# Fitting an antibody to a tRNA ligase C-terminal domain

The surface this antibody covers has acidic side chains on one side, a basic helix on the other and a hydrophobic patch between them. It belongs to a His/Gly/Thr/Pro-type tRNA ligase C-terminal domain-containing protein. Nothing here is measured in an experiment: structures and binding effects alike are computed predictions.

Target sequence: MLPEWIHPLPVAIATVDESVINYADTLVDLLRLADLHVLTDHSNSSVARKIKRFHQMKIPNILLVGEQEMKTHQVALRRGKSVTTIEKTKLVEQLLAYRNV

Starting antibody Fv: VH: EVQLVESGGGLVQPGGSLRLSCAASGFTISNKYIHWVRQAPGKGLEWVARIYASTGSTRYADSVKGRFTISADTSKNTAYLQMNSLRAEDTAVYYCAREDFSLITLIRKFDYWGQGTLVTVSS VL: DIQMTQSPSSLSASVGDRVTITCRASQDVSNDLSEDLAWYQQKPGKAPKLLIYWTSRLASGVPSRFSGSGSGTDFTLTISSLQPEDFATYYCQQFESYPYTFGQGTKVEIK

Computed backbone of the complex, before any changes:
Amino acid sequence: MLPEWIHPLPVAIATVDESVINYADTLVDLLRLADLHVLTDHSNSSVARKIKRFHQMKIPNILLVGEQEMKTHQVALRRGKSVTTIEKTKLVEQLLAYRNV
Amino acid sequence: EVQLVESGGGLVQPGGSLRLSCAASGFTISNKYIHWVRQAPGKGLEWVARIYASTGSTRYADSVKGRFTISADTSKNTAYLQMNSLRAEDTAVYYCAREDFSLITLIRKFDYWGQGTLVTVSS
Amino acid sequence: DIQMTQSPSSLSASVGDRVTITCRASQDVSNDLSEDLAWYQQKPGKAPKLLIYWTSRLASGVPSRFSGSGSGTDFTLTISSLQPEDFATYYCQQFESYPYTFGQGTKVEIK
């Protein structure tokens, strides 16, 4: 996996369903204000297919957004096979921590 | 014990309405997808609609969009299917089914089904 | 929409026979990161019962004579030694995209 500071697309967002697209876009705004490069997949495909696509693109940070995450103002951060739930307000801090390693 | 019990089926004329219920026990529907799947006599299975109970998020098959409304009442642990403008082609046994989806496992399955309730649309 | 096509539509077999049912999707429904294919058994007058999920995983309480395999667009359900209680109709189903769709069914009759 390439170092995250070299890759032009360090963060990707995969949505479970069309119902969470607006919430996911608030995450895009938050990340772009922090100068992070963000790619989204809002398609009708399964979340697993979206994850596979982003893995093939060598994107190390994949944000997963479902119904529960929207309701609780959280996001699931996937790195490899590890998944961690993060509060929206802590997301940028966490991603920047990974970027400096 | 996880159970789903459908009710509200019956005989109705074309253009009529029915409301189906799917009462859940042994689990709470709040963080589950509840689906309706129907089966016309002698035919296969057709997905109809689903709801995520705690958010109210819905999806419909094109064949029922605009005529059917799925809803949920988490305090009664029950999902509903309001069927309006019924047509002969809506005649089927209607099943409700549970899907427990997690972003950790990514597994999807209809692991529990109700016994079904028959809707007959006939003149 | 993803179409699911099962083969054969029906079959007759003897107790103890190996039975194979195939399911073909019109688009990819599984890959090395996800297995969005399930199999159900339905007996006359009863609701469907989950047999296999994630292409190859047995649901709780399902006998080990049932197995599933496949990837991409081509999937199989195998019954290694057919029993009298396996008389039923079998359906495959995809979870790749809405609308979720089922195969047309395969009726298995015991000789």
């Amino acid at each position: 996996m390439l170092p995250e500071w070299i890759h032009p697309l360090p963060v990707a967002i995969a949505t479970v369903d069309e119902s969470v697209i607006n919430y996911a876009d608030t995450l895009v705004d938050l990340l772009r204000l922090a100068d992070l490069h963000v790619l989204t997949d809002h398609s009708n495909s399964s979340v697993a297919r979206k994850i596979k696509r982003f893995h093939q693109m060598k994107i190390p940070n994949i944000l997963l957004v479902g119904e529960q995450e929207m309701k609780t103002h959280q996001v699931a951060l996937r790195r490899g096979k590890s998944v961690t739930t993060i509060e929206k307000t802590k997301l940028v801090e966490q991603l920047l921590a990974y970027r400096n390693v | 014990e996880v159970q789903l019990v459908e009710s509200g089926g019956g005989l109705v004329q074309p253009g009529g309405s029915l409301r189906l219920s799917c009462a859940a026990s042994g689990f709470t529907i709040s963080n589950k997808y509840i689906h309706w799947v129907r089966q016309a006599p002698g035919k296969g299975l057709e997905w109809v609609a689903r709801i995520y109970a705690s958010t109210g998020s819905t999806r419909y098959a094109d064949s029922v969009k605009g005529r059917f409304t799925i809803s949920a009442d988490t305090s009664k642990n029950t999902a509903y299917l309001q069927m309006n403008s019924l047509r002969a082609e809506d005649t089927a046994v209607y099943y409700c089914a549970r899907e427990d989806f997690s972003l950790i496992t990514l597994i999807r399955k209809f692991d529990y089904w109700g016994q079904g309730t028959l809707v007959t649309v006939s003149s | 929409d993803i179409q699911m096509t099962q083969s054969p539509s029906s079959l007759s077999a003897s107790v103890g026979d190996r039975v194979t049912i195939t399911c073909r999707a019109s688009q990819d429904v599984s890959n090395d990161l996800s297995e969005d294919l399930a199999w159900y058994q339905q007996k006359p007058g009863k609701a469907p019962k989950l047999l296999i999920y994630w292409t190859s995983r047995l649901a709780s309480g399902v006998p080990s004579r049932f197995s599933g395999s496949g990837s991409g667009t081509d999937f199989t359900l195998t019954i290694s030694s057919l029993q009298p209680e396996d008389f039923a109709t079998y359906y495959c189903q995809q979870f790749e995209s809405y609308p979720y769709t089922f195969g047309q069914g395969t009726k298995v009759e015991i000789k």

Numbering runs sequentially along each chain and follows no antibody scheme. Binder residues are marked heavy or light, and unmarked residues belong to the target. Each variant is built on the running best, initially the starting design, and its mutations are carried forward only if it becomes the new running best.

## Variant 1

Heavy R50 forms a salt bridge with target D17, while heavy R59 pairs with D17 and E18 and hydrogen-bonds to N44. What do heavy R50S and R59G do?

Predicted affinity falls. Neither small residue keeps a steady contact, which suggests that this acidic patch needs a long, positive partner.

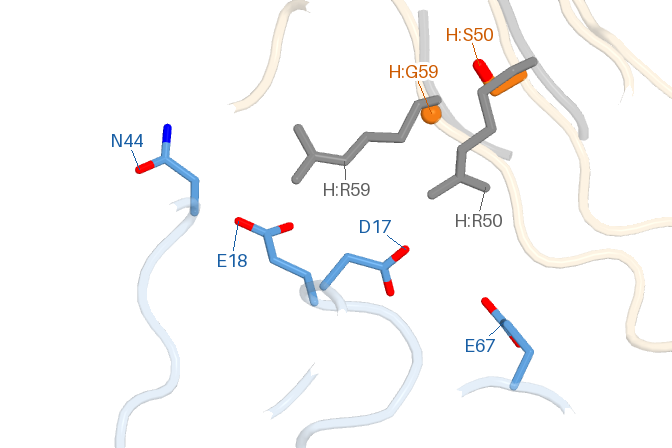
Heavy R50S and R59G, with old side chains gray, new ones orange and target D17, E18, N44 and E67 blue. Only one of the repeated predictions is pictured each time, with dashes for its possible hydrogen bonds; some don't hold up in repeat predictions, and the text doesn't count them.

## Variant 2

What follows from heavy T55Y with light S30Q and E96W? Heavy T55 hydrogen-bonds to E67, light S30 grazes R49, and light E96 hydrogen-bonds to S46 and pairs with R49.

The variant underperforms badly in silico, and no reliable bound structure emerges. Bulky rings may fit poorly at these polar sites, but there are no contacts to check that against.

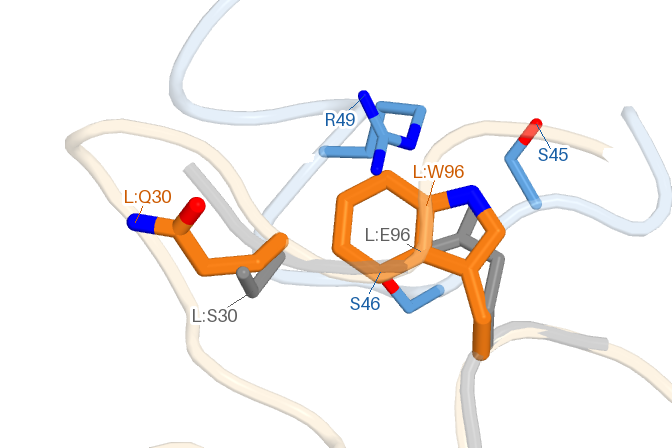
Light E96W and S30Q near target S45, S46 and R49, with the variant overlaid on the earlier design's pose.

## Variant 3

Heavy I104 rests on V83, and light N31 lies against K52. How does the design fare with heavy I104Q and light N31D?

Predicted affinity rises, and this becomes the running best. Heavy Q104 still rests on V83, while light D31 gains salt bridges to R49 and K52. Matching the helix's charge is the likely reason, although neither mutation is tested alone.

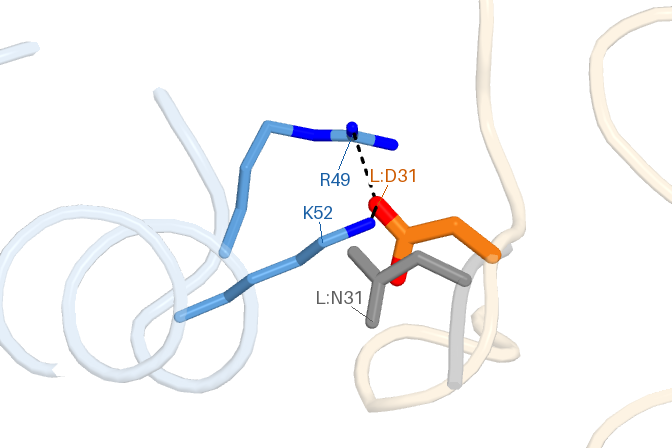
Light N31D beside target R49 and K52.

## Variant 4

Light L33 touches K52, light S34 hydrogen-bonds to S46 beside A48 and R49, and light S56 has no lasting contact. Do light L33E, S34A and S56D matter?

Predicted affinity is about the same. Light E33 and A34 keep the packing, light D56 stays unengaged, and the serine's bond to S46 disappears. The effects may be small, or they may cancel.

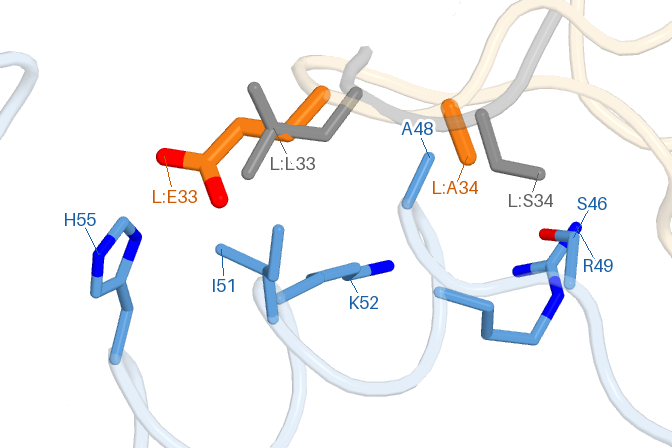
Light L33E and S34A near target S46, A48, R49 and K52.

## Variant 5

What about heavy Y52S with light E96Q? The tyrosine lies on E67 and hydrogen-bonds to Q68, and the glutamate holds S46 and R49.

This variant is predicted to bind far worse and cannot be placed reliably on the target. Losing the ring, the negative charge or both could be responsible.

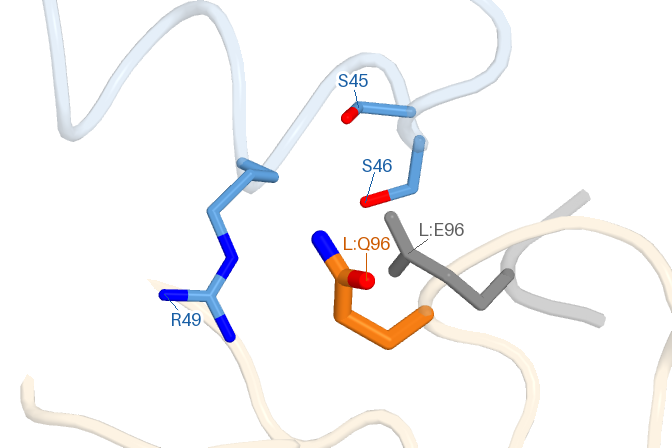
Light E96Q with target S45, S46 and R49.

## Variant 6

Heavy E99 has no steady target partner, whereas light S34 meets S46, A48 and R49. Where do heavy E99D and light S34A lead?

Predicted binding hardly changes. Heavy D99 remains out of contact, and light A34 touches only A48, so the serine's hydrogen bond appears dispensable.

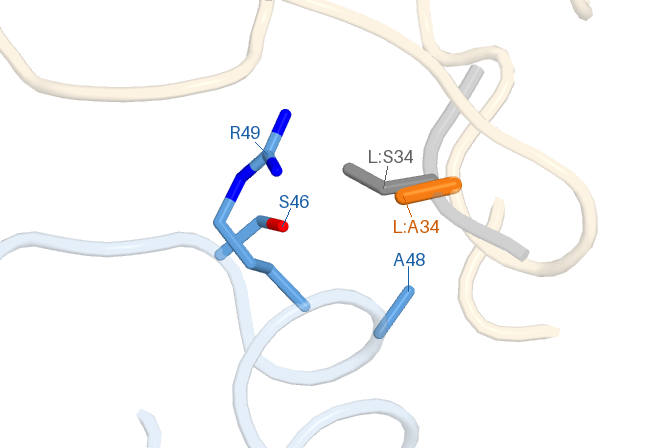
Light S34A beside target S46, A48 and R49.

## Variant 7

Heavy Y52 and T55 meet the helix bearing E67, and light D31 pairs with R49 and K52. What happens with heavy Y52G and T55D plus light D31G?

Predicted affinity falls steeply, leaving no trustworthy model of the complex. Plausibly the glycines give up packing and charge pairing, while the new aspartate repels E67.

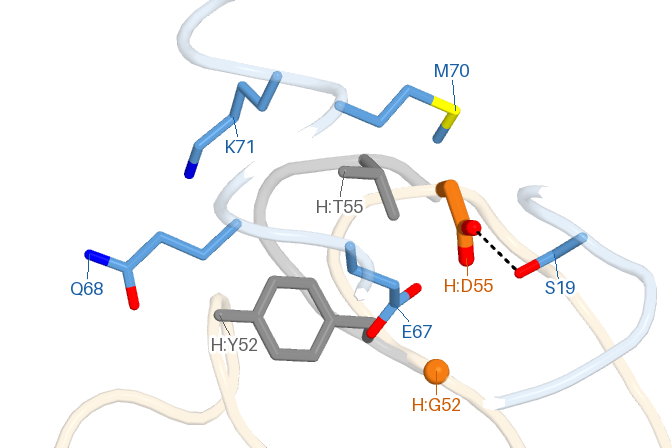
Heavy Y52G and T55D near target E67, Q68, M70 and K71.

## Variant 8

How do heavy L103P and L106V fare alongside light S30T? Heavy L103 sits on L64 and E69, heavy L106 sits on A48 and I51, and light S30 brushes R49.

They are predicted to diminish binding greatly. Heavy P103 trades E69 for A76, the other mutated residues keep their partners, and heavy R59 loses D17. Proline may distort the third heavy-chain binding loop, and valine may fill its space less well.

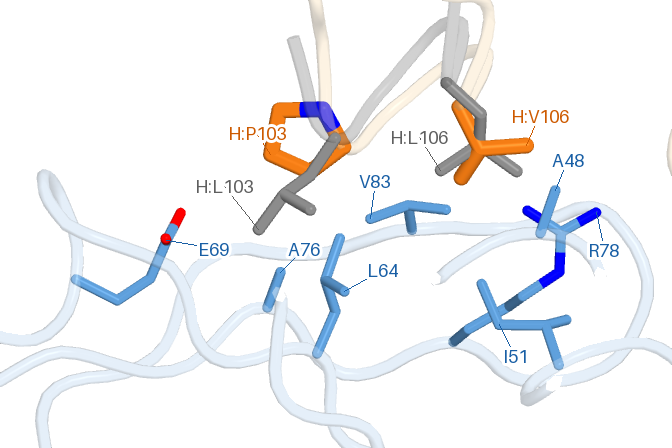
Heavy L103P and L106V among target A48, I51, L64, E69 and A76.

## Variant 9

Heavy S57 hydrogen-bonds to E67, and light D32 has no stable contact. What comes of heavy S57Y and light D32Y?

Predicted affinity is much lower. Heavy Y57 spreads over S19, E67 and M70, and light Y32 skims H55 and K81. Heavy R50 gains a salt bridge to E67, but heavy R59 loses those to D17 and E18, suggesting that the nearby ring disturbs the arginines.

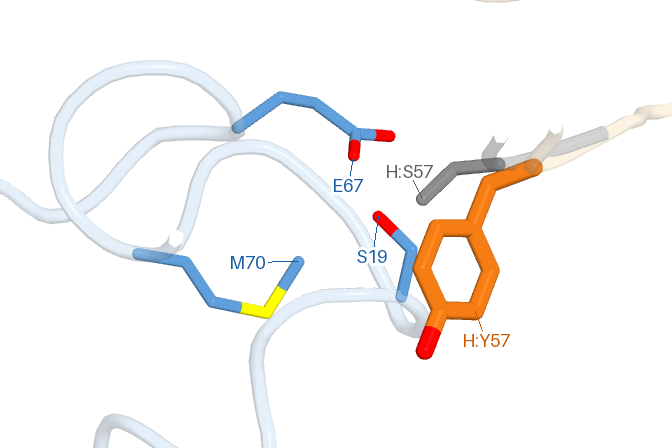
Heavy S57Y with target S19, E67 and M70.

## Variant 10

Heavy Y33 and Y52 lean on E67, while light V29 just reaches R49. What is the effect of heavy Y33K and Y52S with light V29M?

The combination underperforms by a wide margin in silico. Heavy K33 pairs with D17 and E67, and heavy S52 hydrogen-bonds to E67, but heavy T55 and S57 lose their own bonds to it. The new polar contacts apparently cannot replace the arrangement the tyrosines support.

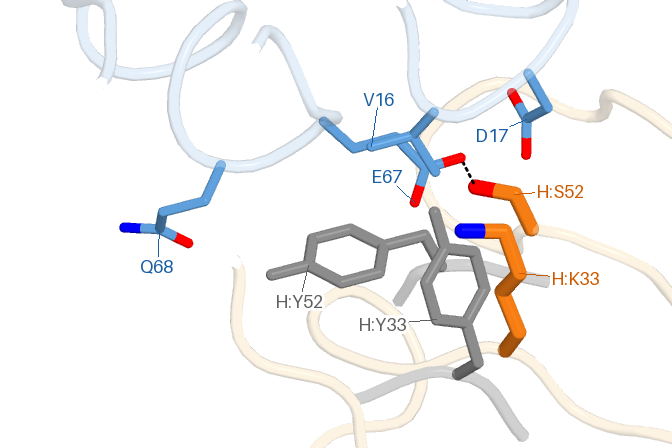
Heavy Y33K and Y52S near target V16, D17, E67 and Q68.

## Variant 11

Neither heavy E99 nor light E35 steadily touches the target. Do heavy E99D and light E35R make a difference?

The variant performs about as well as the running best in silico. Neither new side chain engages the target, which probably explains why even a charge reversal is tolerated.

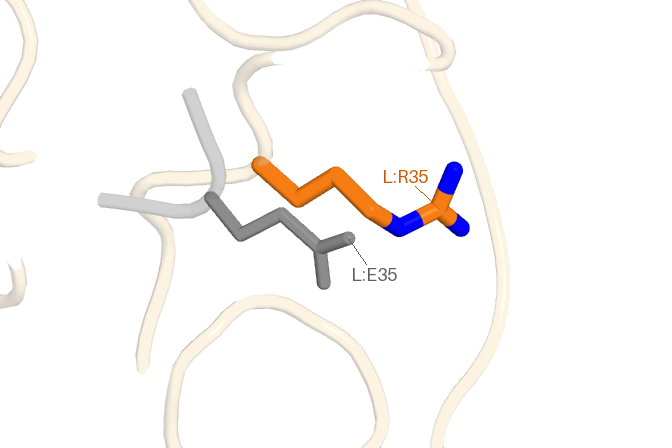
Light E35R, with no target residue near enough to draw.

## Variant 12

Heavy S54 touches K71, heavy F101 covers V16 and V47, and light D36 hydrogen-bonds to S46. Which way do heavy S54T and F101M with light D36R move the design?

It is predicted to bind worse. Heavy T54 keeps K71, but heavy M101 loses V47. Light R36 still bonds to S46 yet sits near R49, and light D31 loses its salt bridges. Charge repulsion and reduced packing may both contribute.

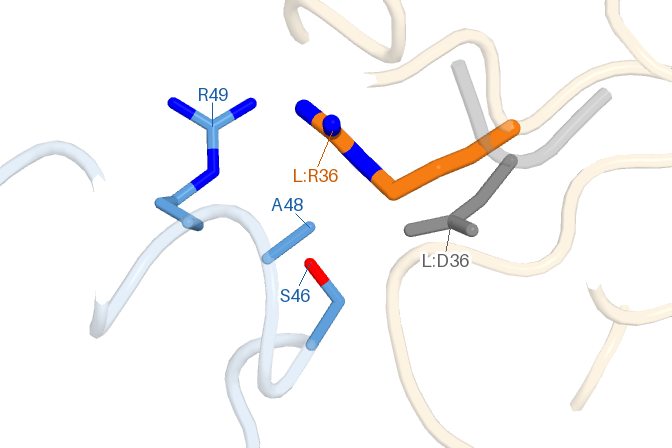
Light D36R beside target S46, A48 and R49.

## Variant 13

What should we expect from heavy Y33F with light S97D and Y98R? Heavy Y33 rests on E67, light S97 touches N44, and light Y98 bonds to N44 through its backbone.

Predicted affinity falls sharply. Light D97 gains a salt bridge to R49, and light R98 pairs with D17 and E18, so added contacts are no guarantee of improvement. The cost may lie in light R98 approaching the positive K50, or in heavy F33 scarcely reaching E67.

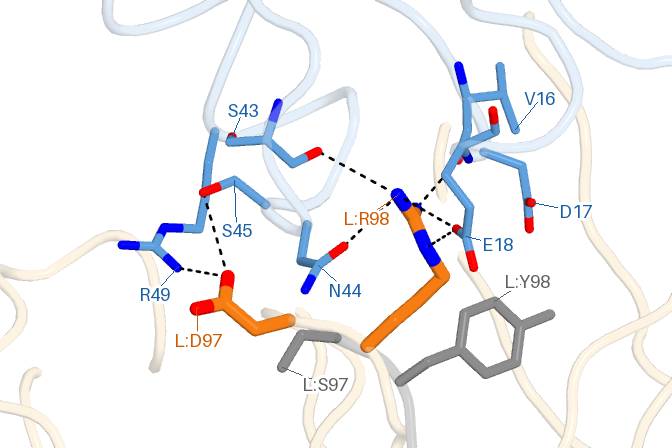
Light S97D and Y98R among target D17, E18, N44, S45 and R49.

## Variant 14

Light D31 pairs with R49 and K52, light E96 holds S46 and R49, and light T55 has no steady partner. How do light D31S, T55N and E96D compare?

Predicted affinity is lower. Light S31 only grazes K52, and light N55 stays unengaged. Light D96 keeps R49 but loses the hydrogen bonds to S46, hinting that length matters there as well as charge.

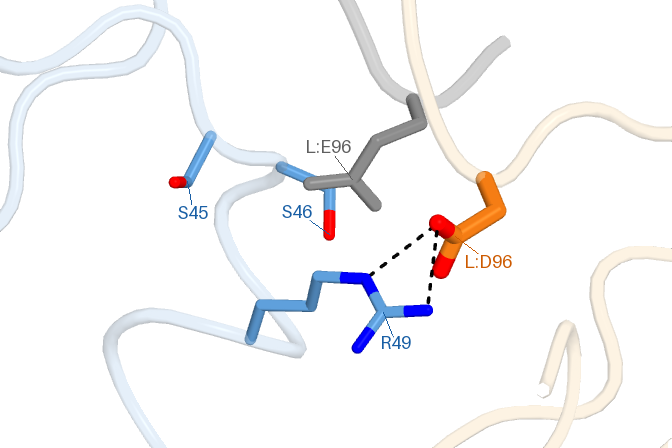
Light E96D with target S45, S46 and R49.

## Variant 15

Heavy F101 lies over V16 and V47, and heavy L106 over A48 and I51. How does this patch receive heavy F101H and L106I?

The pair is predicted to diminish binding severely. Heavy H101 loses V47, while heavy I106 keeps the same partners. A more polar ring or altered branching may suit the patch poorly, though the contacts hardly explain so large a drop.

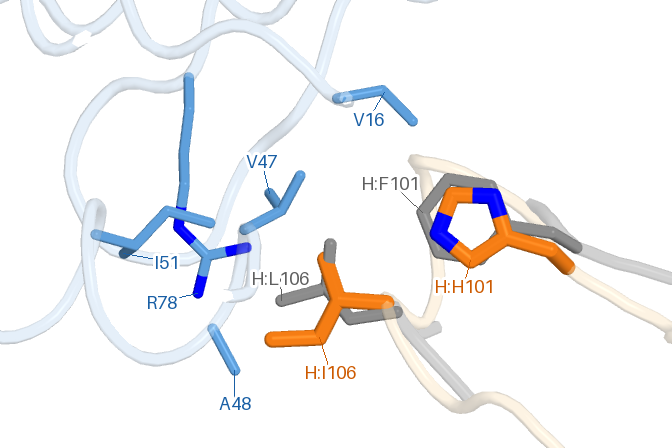
Heavy F101H and L106I near target V16, V47, A48 and I51.

## Variant 16

Heavy E99 lacks a steady contact, light L33 lies against K52, and light D36 hydrogen-bonds to S46. What do heavy E99D and light L33E and D36E do together?

They are predicted to boost binding, and the variant becomes the running best. Light E33 adds a hydrogen bond to H55, light E36 now packs against S46 while still bonding to it, and heavy D99 stays unengaged. The other mutations have appeared in variants with little effect, which points toward light D36E or the combination without isolating either.

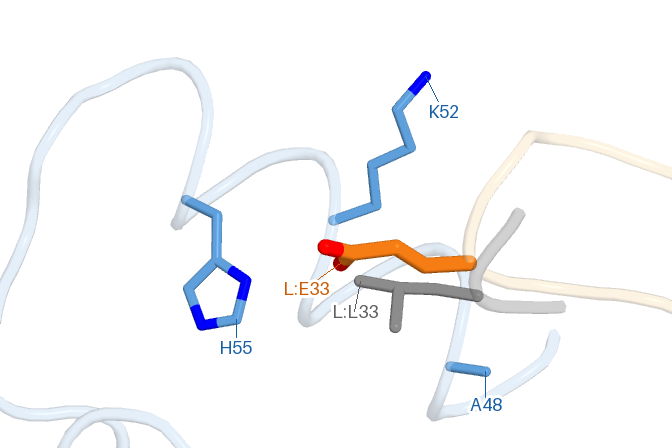
Light L33E beside target A48, K52 and H55.

## Variant 17

What results from heavy Y33R and T55N with light S34N? Heavy Y33 rests on E67, heavy T55 hydrogen-bonds to it, and light S34 contacts S46, A48 and R49.

The design is predicted to bind much worse. Heavy R33 forms a salt bridge with E67, but heavy N55 hardly reaches that residue and heavy S57 loses its bond to it. Light N34 keeps only A48. Again, a new charge pair seems a poor trade for the network around E67.

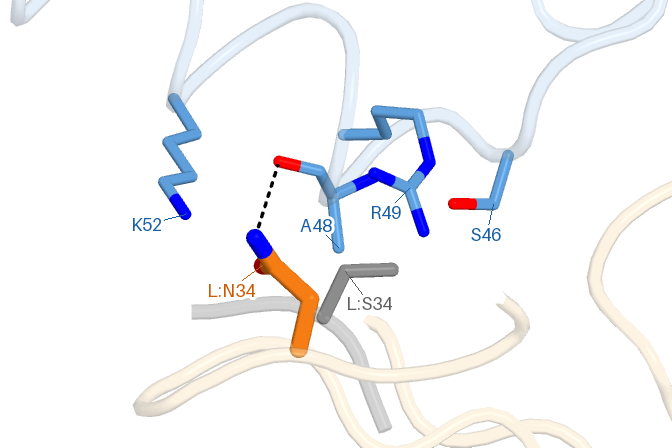
Light S34N near target S46, A48, R49 and K52.

## Variant 18

Light S34 still hydrogen-bonds to S46, and light T55 has no lasting contact. What changes with light S34A and T55V?

Predicted affinity stays roughly level. Light A34 keeps A48 and R49, and light V55 finds no partner. As in the earlier alanine variants, the serine's hydroxyl seems to add little.

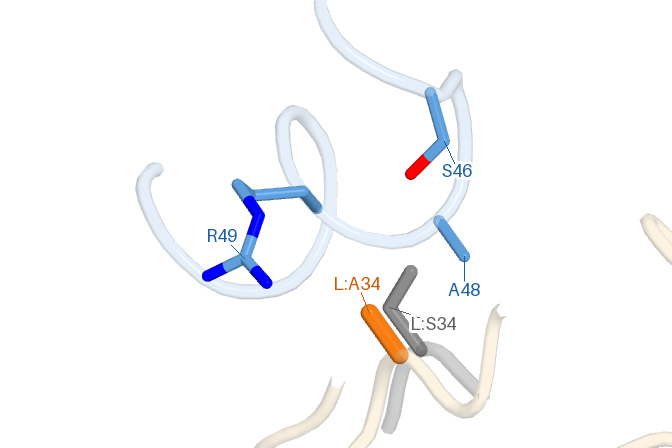
Light S34A with target S46, A48 and R49.

## The final design and what the target wants

Variant 16 is the overall best, with far higher predicted affinity than the starting design. It carries heavy E99D and I104Q together with light N31D, L33E and D36E.

Final sequence: VH: EVQLVESGGGLVQPGGSLRLSCAASGFTISNKYIHWVRQAPGKGLEWVARIYASTGSTRYADSVKGRFTISADTSKNTAYLQMNSLRAEDTAVYYCARDDFSLQTLIRKFDYWGQGTLVTVSS VL: DIQMTQSPSSLSASVGDRVTITCRASQDVSDDESEELAWYQQKPGKAPKLLIYWTSRLASGVPSRFSGSGSGTDFTLTISSLQPEDFATYYCQQFESYPYTFGQGTKVEIK

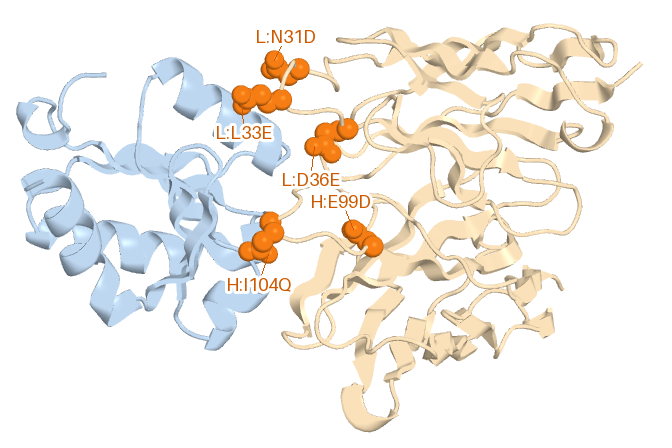
The final complex, with the target pale blue, the binder pale orange and side chains that differ from the start as orange spheres.

Because the mutations come in groups, preferences at single positions are inferences. Along the basic helix and the loop before it, the predictions favor acidic side chains: light D31 facing R49 and K52, light E33 near H55, and light E36 and E96 reaching S46. A small serine or alanine suits light position 34.

On the hydrophobic patch, they favor keeping heavy F101, L103 and L106 against V16, V47, I51 and L64. On the acidic side, they favor heavy R50 and R59 opposite D17 and E18, with E67 enclosed by the rings of heavy Y33 and Y52 and the small hydroxyl-bearing side chains of heavy T55 and S57.

The predictions argue against adding positive charge close to R49 or K50, putting bulky rings at heavy positions 55 and 57, reshaping the central hydrophobic residues, and trading the tyrosines around E67 for new salt bridges.